Designing a minibinder for a Psychromonas orphan protein

The target is an orphan protein from Psychromonas, or possibly one domain of it.

Target sequence: MTVIFRMEPGSLGPDGAQYINEFCEFAQMQLQACAPIYIRWAIVPRLDKSLAEMEFQVANKKLAAAKASQYLAVFDENLNHFEEQLEDNLEAIINQYFGR

Starting binder: ESLTISNVPAAKAARLADELRDMFRDNLDLDVTYTPTPDGPTYTLVATVYRGVDESELRGKSAYEVMYRTLQILKDADDSDLRGTDIEYRPRRQ

Predicted starting complex, target first:
């Protein structure tokens, strides 16, 4: 399953727009290095606010959150726990990127 | 061991075979064949894994179990090429 996460530049601080493209590439590499083989990460800048922050896809087809939850359940995973782990990982990756 | 999709309209058979190969290509190499059914205008697709990953990488699930459950999830989606098809998984004999 491909998980698209759209990152707000403001999450990187007041100069976030300057770093957002490089940060998204860095974060994608960090998340993918630890990802299980059934998860493909796509970390991108959130430039169009009409798009959801998180999107799930299989075979380039968008899945609703309920279907994404069913997909994770194939692997004995919980969607809420998956989202909490992502949030924690992104916080750690932000701190690493800025040398904190 | 194989996964079959039956009742596939002839107009969709080649496209659905390509979609199956693409859907799992990051972790499975599939051989997908499609043949007309003897009694009707539909096709049957047969997918065989000829190169897969260790089951430990799939949380102890077989590649065929993962394909089967994934396809059932997609079949229930509103925009599905799998609508009206029958998906079967035949596990290998012990």
């Amino acid at each position: 399953m491909t998980v698209i996460f759209r990152m707000e530049p403001g999450s990187l601080g007041p100069d976030g727009a300057q770093y957002i493209n490089e940060f998204c590439e860095f974060a994608q590499m960090q998340l993918q290095a630890c990802a299980p083989i059934y998860i493909r990460w796509a970390i991108v800048p959130r430039l169009d606010k009409s798009l959801a922050e998180m999107e799930f896809q299989v075979a380039n087809k968008k899945l609703a959150a309920a279907k994404a939850s069913q997909y994770l359940a194939v692997f004995d995973e919980n969607l809420n726990h998956f989202e909490e782990q992502l949030e924690d990982n992104l916080e750690a990756i932000i701190n690493q990127y800025f040398g904190r | 061991e194989s996964l079959t999709i039956s009742n596939v309209p002839a107009a969709k058979a080649a496209r659905l075979a390509d979609e199956l190969r693409d859907m799992f290509r990051d972790n499975l190499d599939l051989d997908v064949t499609y043949t007309p059914t003897p009694d009707g205008p539909t096709y049957t697709l047969v997918a065989t894994v000829y190169r897969g990953v260790d089951e430990s990488e799939l949380r102890g699930k077989s590649a065929y179990e993962v394909m089967y459950r994934t396809l059932q999830i997609l079949k229930d989606a509103d925009d599905s090429d799998l609508r009206g098809t029958d998906i079967e998984y035949r596990p290998r004999r012990q």

Every structure and outcome here is computed rather than measured.

1. Is the N27D and T70I variant worth synthesizing for tighter binding? Prediction: Probably not; binding looks unchanged, and the starting design remains the current lead. In the binder's second helix, Ile70 rests against target Tyr71 as threonine did. In the first helix, Asp27 gives up most of asparagine's contact with target Ile37.

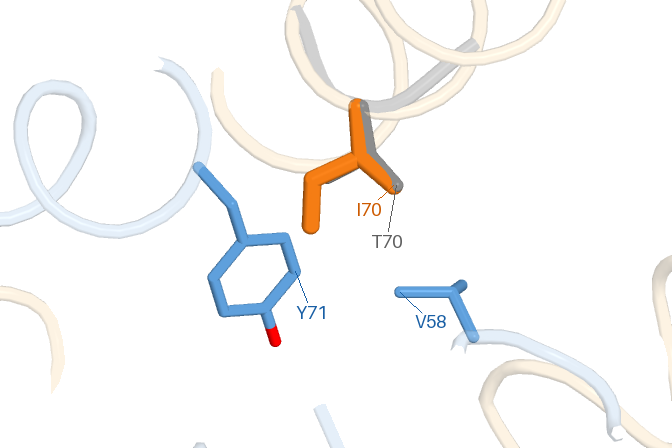
T70I beside Val58 and Tyr71, with the old side chain gray, the new one orange and target residues blue. Here and below, any dashes link polar atoms that lie close in one sampled model; a bond that most other predictions lack is treated as absent in the text.

2. Would the binder bind better or worse after E57R and K61I? Prediction: Far worse. Both changes lie in a loop, and the binder shifts on the target. Arg57 trades packing against target Ile37 for hydrogen bonds to the target backbone. Ile61 reaches target Tyr38 and Phe75 but cannot keep lysine's salt bridge to target Asp76. The new contacts apparently fail to repay the losses.

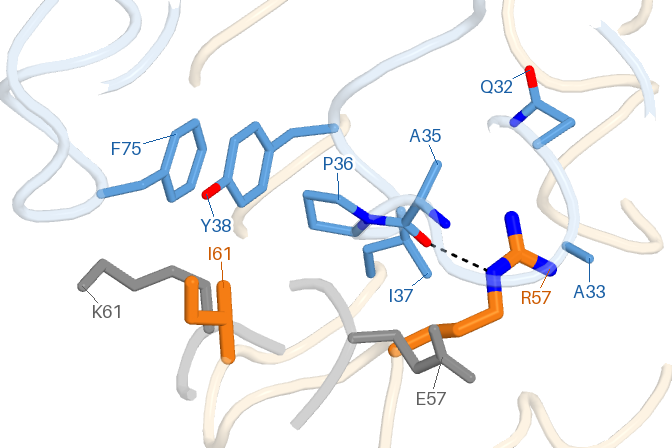
E57R and K61I near target Ile37, Tyr38 and Phe75, with the old binder laid onto the new pose.

3. If I drop L58R with A77Y from the panel, would I miss a better binder? Prediction: No; binding declines sharply. The variant finds no reliable position on the target. In the current lead, loop residue Leu58 lies against target Ile37 and Phe75, while Ala77 grazes target Lys67. Arginine plausibly suits that nonpolar patch poorly, though neither change is tested alone.

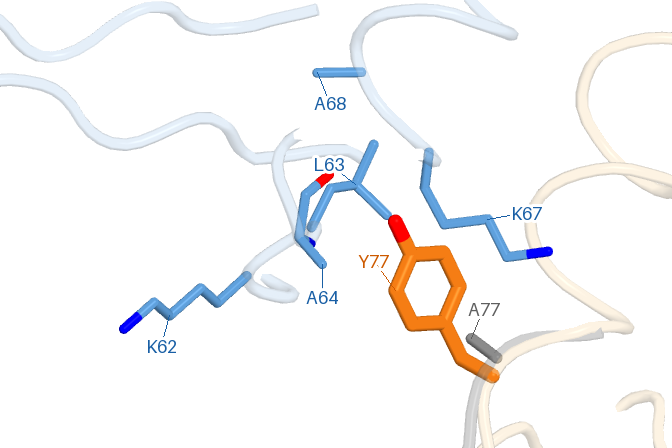
A77Y near target Leu63, Ala64 and Lys67, with the variant laid onto the earlier pose.

4. What do R59M and D76Q do to the interaction? Prediction: They loosen it. In the binder's loop, Met59 still meets target Phe75 but loses arginine's contact with Tyr38 and salt bridge to Glu77. Binder position 76, in the second helix, only skims the target before and after, so the lost charge pair is the likelier explanation.

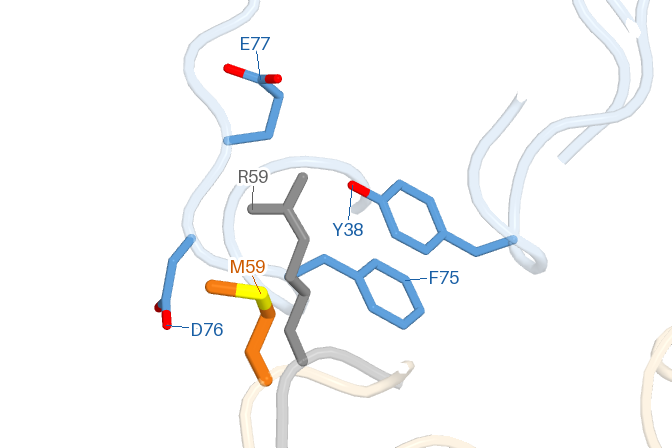
R59M beside target Tyr38, Phe75 and Glu77.

5. What do R51N and E57S do to affinity? Prediction: They lower it. Binder strand position 51 has no lasting target contact in either form, and Ser57 meets target Ile37 as glutamate did. Binder Arg59 loses touch with target Tyr38, but otherwise the contacts explain little.

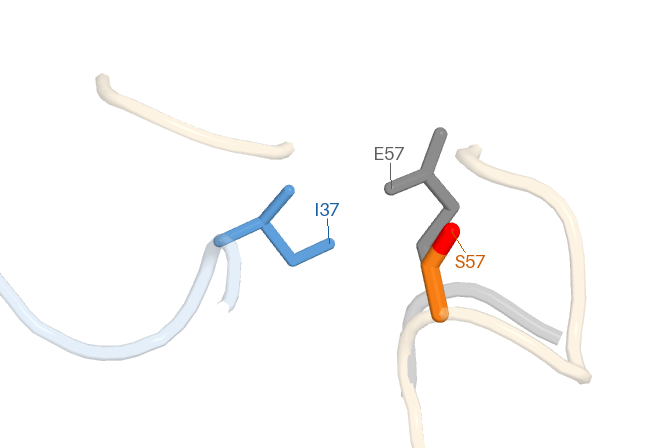
E57S beside target Ile37.

6. Is the K61F and T70M variant worth making for tighter binding? Prediction: No, it probably binds far worse. Its placement is too uncertain to assign new contacts. Phenylalanine cannot reproduce the salt bridge from binder Lys61 to target Asp76, and the longer methionine may fit poorly where Thr70 meets target Tyr71.

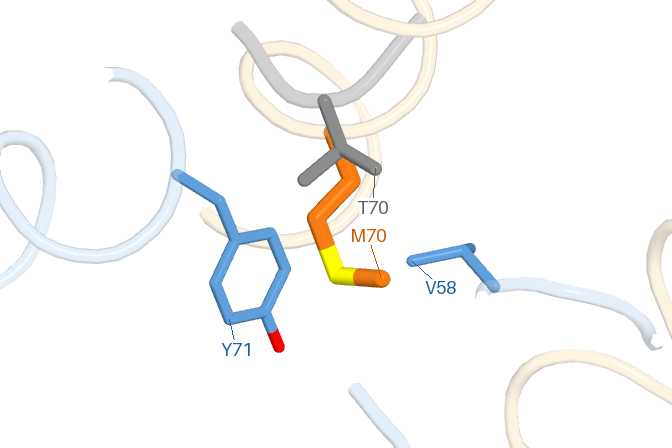
T70M beside target Val58 and Tyr71.

7. Would binding be better or worse after L58Y and T70Y? Prediction: Much worse, with no dependable bound arrangement. Binder Leu58 and Thr70 already sit against the target, the former at Ile37 and Phe75, the latter at Tyr71. Two large aromatic rings may overfill these sites.

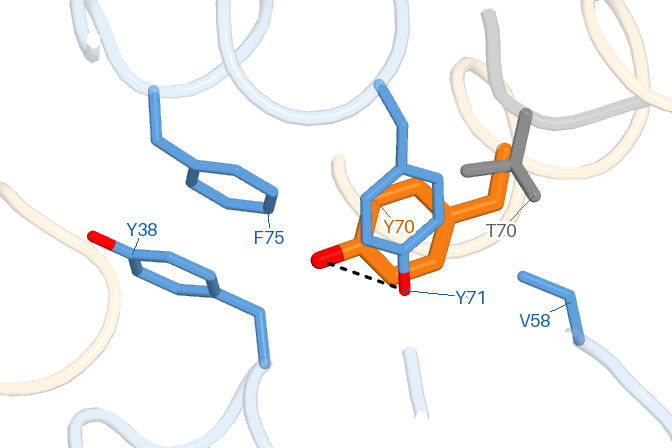
T70Y among target Tyr38, Val58, Tyr71 and Phe75.

8. Would skipping E19I with L74K mean missing a better binder? Prediction: No; binding falls steeply, and no convincing complex emerges. Glu19, in the binder's first helix, only brushes target Lys61, whereas Leu74, in the second, packs against target Val58. Putting a charge at that hydrophobic contact is the more plausible cause.

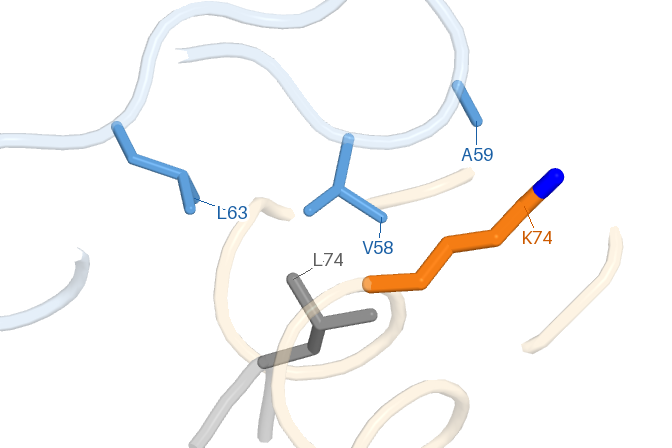
L74K near target Val58, Ala59 and Leu63.

9. How do Y34F and T70I affect the interaction? Prediction: They tighten it greatly, and this variant becomes the current lead. Binder strand position 34 makes no sustained target contact with or without its hydroxyl, and Ile70 offers target Tyr71 a fully nonpolar partner. Binder Leu28 gains target Tyr38 and Phe75, and binder Lys61 hydrogen-bonds to the backbone of target Val74. Some contacts disappear, including binder Asp26's salt bridge to target Arg40. T70I brings no gain alongside N27D in variant 1, so the credit stays with the pair.

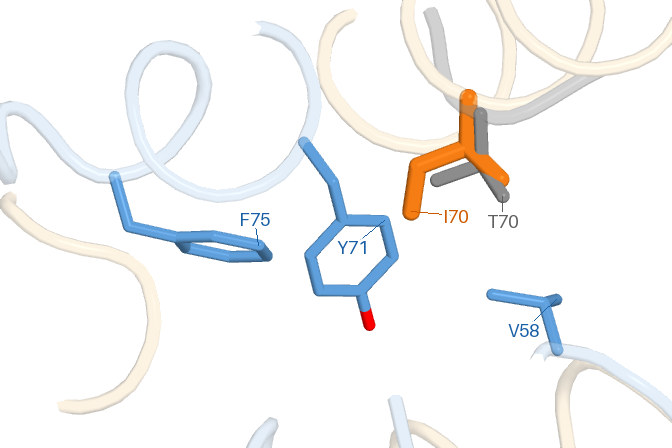
T70I beside target Val58, Tyr71 and Phe75.

10. What happens to affinity with E57F and I70V? Prediction: It drops sharply. Phe57 keeps target Ile37 and adds Phe75, and the smaller Val70 still meets target Tyr71. However, binder Leu28 loses target Tyr38 and Phe75, and binder Met23 loses target Ala59. The new packing may come at the expense of a better existing fit.

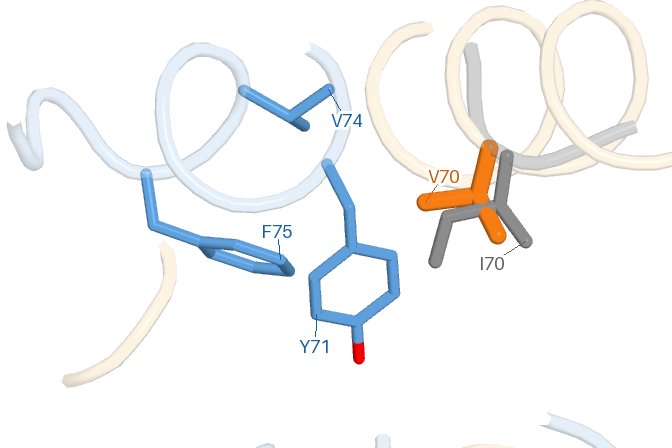
I70V beside target Tyr71, Val74 and Phe75.

11. Is K61R with A77D worth synthesizing for a tighter hold? Prediction: Probably not; binding looks similar. Binder Arg61 preserves lysine's salt bridge to target Asp76 and hydrogen bond to the backbone of target Val74, suggesting that either positive side chain can serve. In the loop after the second helix, Asp77 only grazes target Lys61 and Lys67, where alanine packed against the latter.

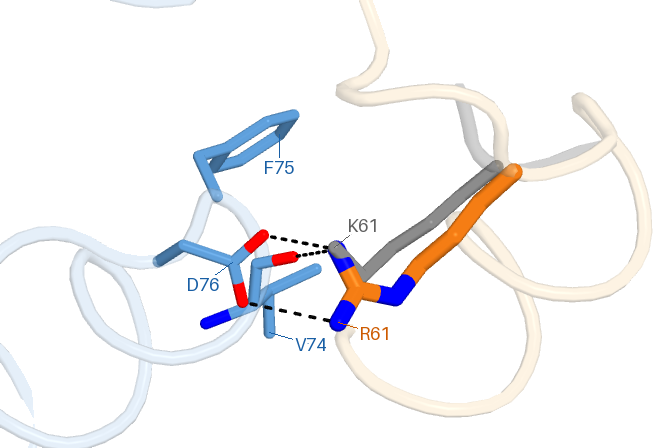
K61R beside target Val74, Phe75 and Asp76.

12. Would the binder bind better or worse after N27F and A77Y? Prediction: Neither; it should be similar. Phe27 turns asparagine's glancing contacts with target Ile37 and Tyr38 into packing. Tyr77 extends beyond target Lys67 to Lys61 and Leu63, and hydrogen-bonds to the backbone of target Ala64. Meanwhile, binder Leu28 loses its packing and binder Lys61 its hydrogen bond, so gains and losses may cancel.

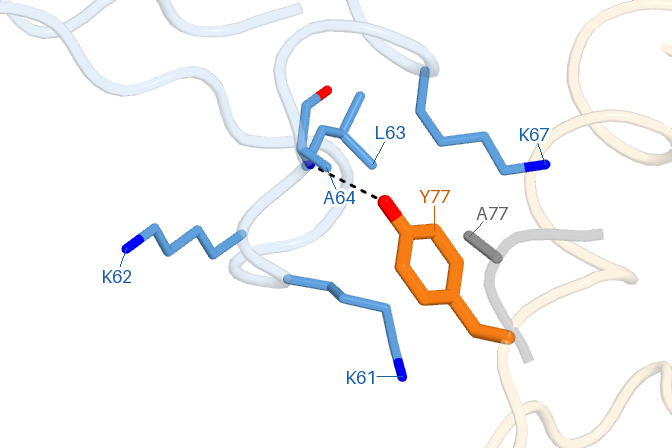
A77Y among target Lys61, Leu63, Ala64 and Lys67.

13. If I drop N27D with A77D from the panel, would I miss a better binder? Prediction: Yes; it binds better and becomes the current lead. Where asparagine made only faint contacts, Asp27 hydrogen-bonds to the backbone of target Met1 and Ala59, a role well suited to a carboxylate. Asp77 retains little of alanine's contact with target Lys67, and binder Leu28 loses target Phe75. The new bonds may explain the gain, but each change also appears in a neutral pair (variants 1 and 11), so context seems to matter.

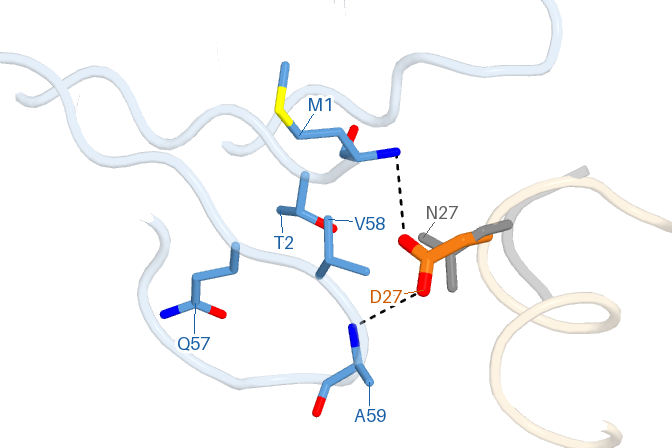
N27D near target Met1, Val58 and Ala59.

14. What do V53F and I73F do to the interaction? Prediction: They loosen it severely, leaving the binder's position unresolved. In the current lead, loop residue Val53 touches target Ile37, and Ile73, in the second helix, nestles among target Lys67, Gln70 and Tyr71. One or both sites may lack room for a ring.

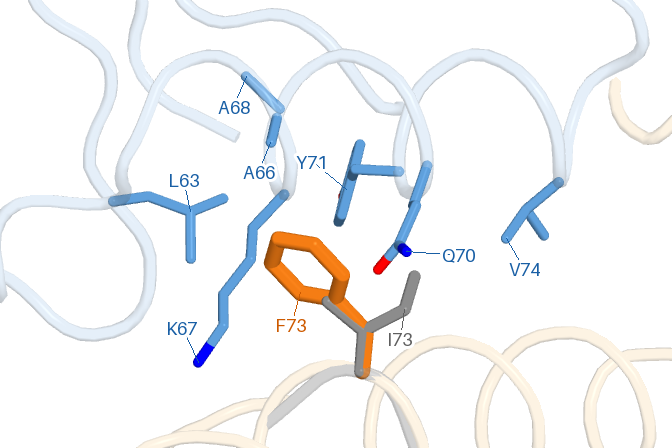
I73F near target Lys67, Gln70 and Tyr71, with the variant laid onto the earlier pose.

15. What do L28K and R59M do to affinity? Prediction: They lower it greatly. Lys28, in the first helix, keeps leucine's contact with target Tyr38 and adds packing and a hydrogen bond with Tyr71, but brings a charge among aromatic rings. Met59 still touches target Phe75, yet loses the hydrogen bond to its backbone and the salt bridge to target Glu77. Both variants carrying R59M decline, which suggests that the arginine matters.

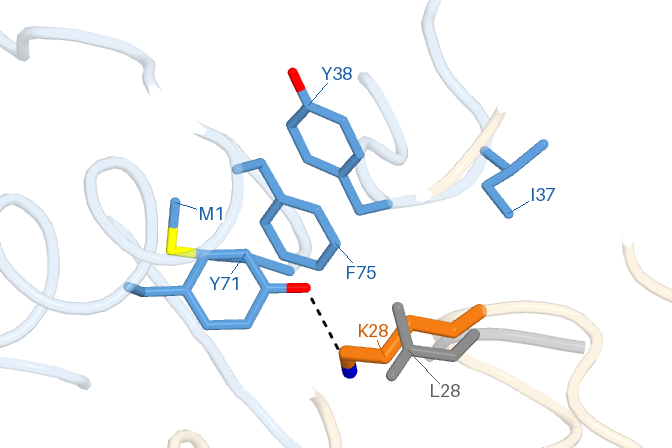
L28K among target Tyr38, Tyr71 and Phe75.

16. Is the D27V and V53I variant worth making for tighter binding? Prediction: No, it probably binds much worse. Val27 lies against target Ile37 and Tyr38 but cannot form aspartate's hydrogen bonds, while Ile53 keeps valine's contact with target Ile37. Binder Leu28, Leu58 and Lys61 each lose a contact too, so the damage may reach beyond position 27.

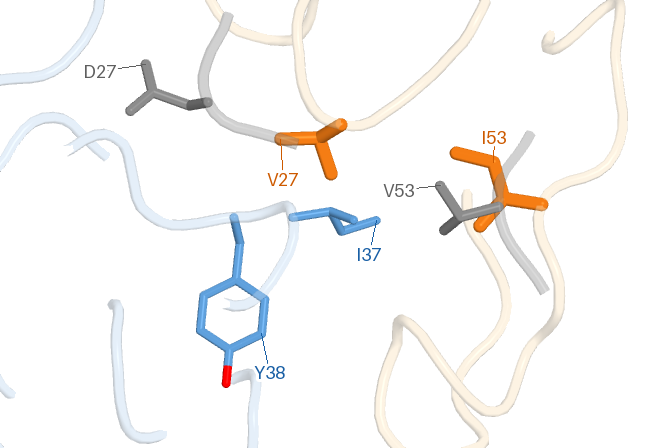
D27V and V53I near target Ile37 and Tyr38, with the old binder laid onto the new pose.

The best design is variant 13, which carries N27D, Y34F, T70I and A77D and is predicted to bind far better than the start.

Final binder: ESLTISNVPAAKAARLADELRDMFRDDLDLDVTFTPTPDGPTYTLVATVYRGVDESELRGKSAYEVMYRILQILKDDDDSDLRGTDIEYRPRRQ

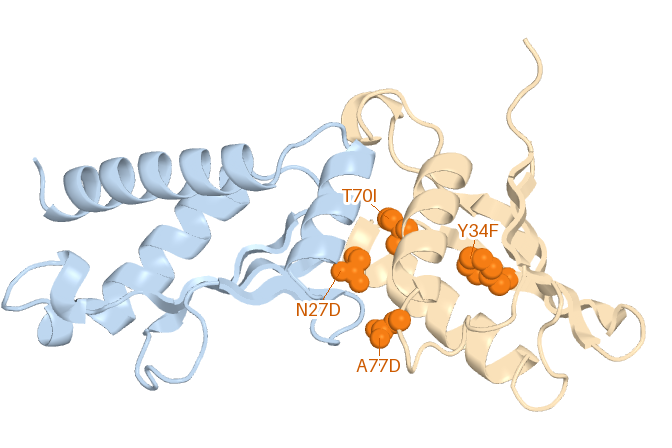
The final complex, with the target pale blue, the binder pale orange and side chains that differ from the start as orange spheres.

What does this target want from a binder? The predictions favor medium-sized nonpolar side chains across its hydrophobic surface. Binder Met23 and Leu74 cover target Val58, binder Leu28 meets target Tyr38, and binder Val53 and Leu58 join Glu57 against target Ile37. Along the binder's second helix, Val66, Ile70 and Ile73 face the target helix bearing Tyr71, Val74 and Phe75. Ile70's predicted benefit appears together with Phe34, away from the interface.

Around this packing, the predictions favor positive side chains at binder positions 59 and 61, facing target Glu77 and Asp76. In the final context they also favor aspartate at binder position 27, bonding to the backbone of target Met1 and Ala59.

They disfavor variants that put a charge at binder positions 28, 58 or 74, place aromatic rings at 53, 57, 58, 70 or 73, or remove the charge at 59 or 61. Because every variant pairs two changes, these preferences for single positions remain inferences.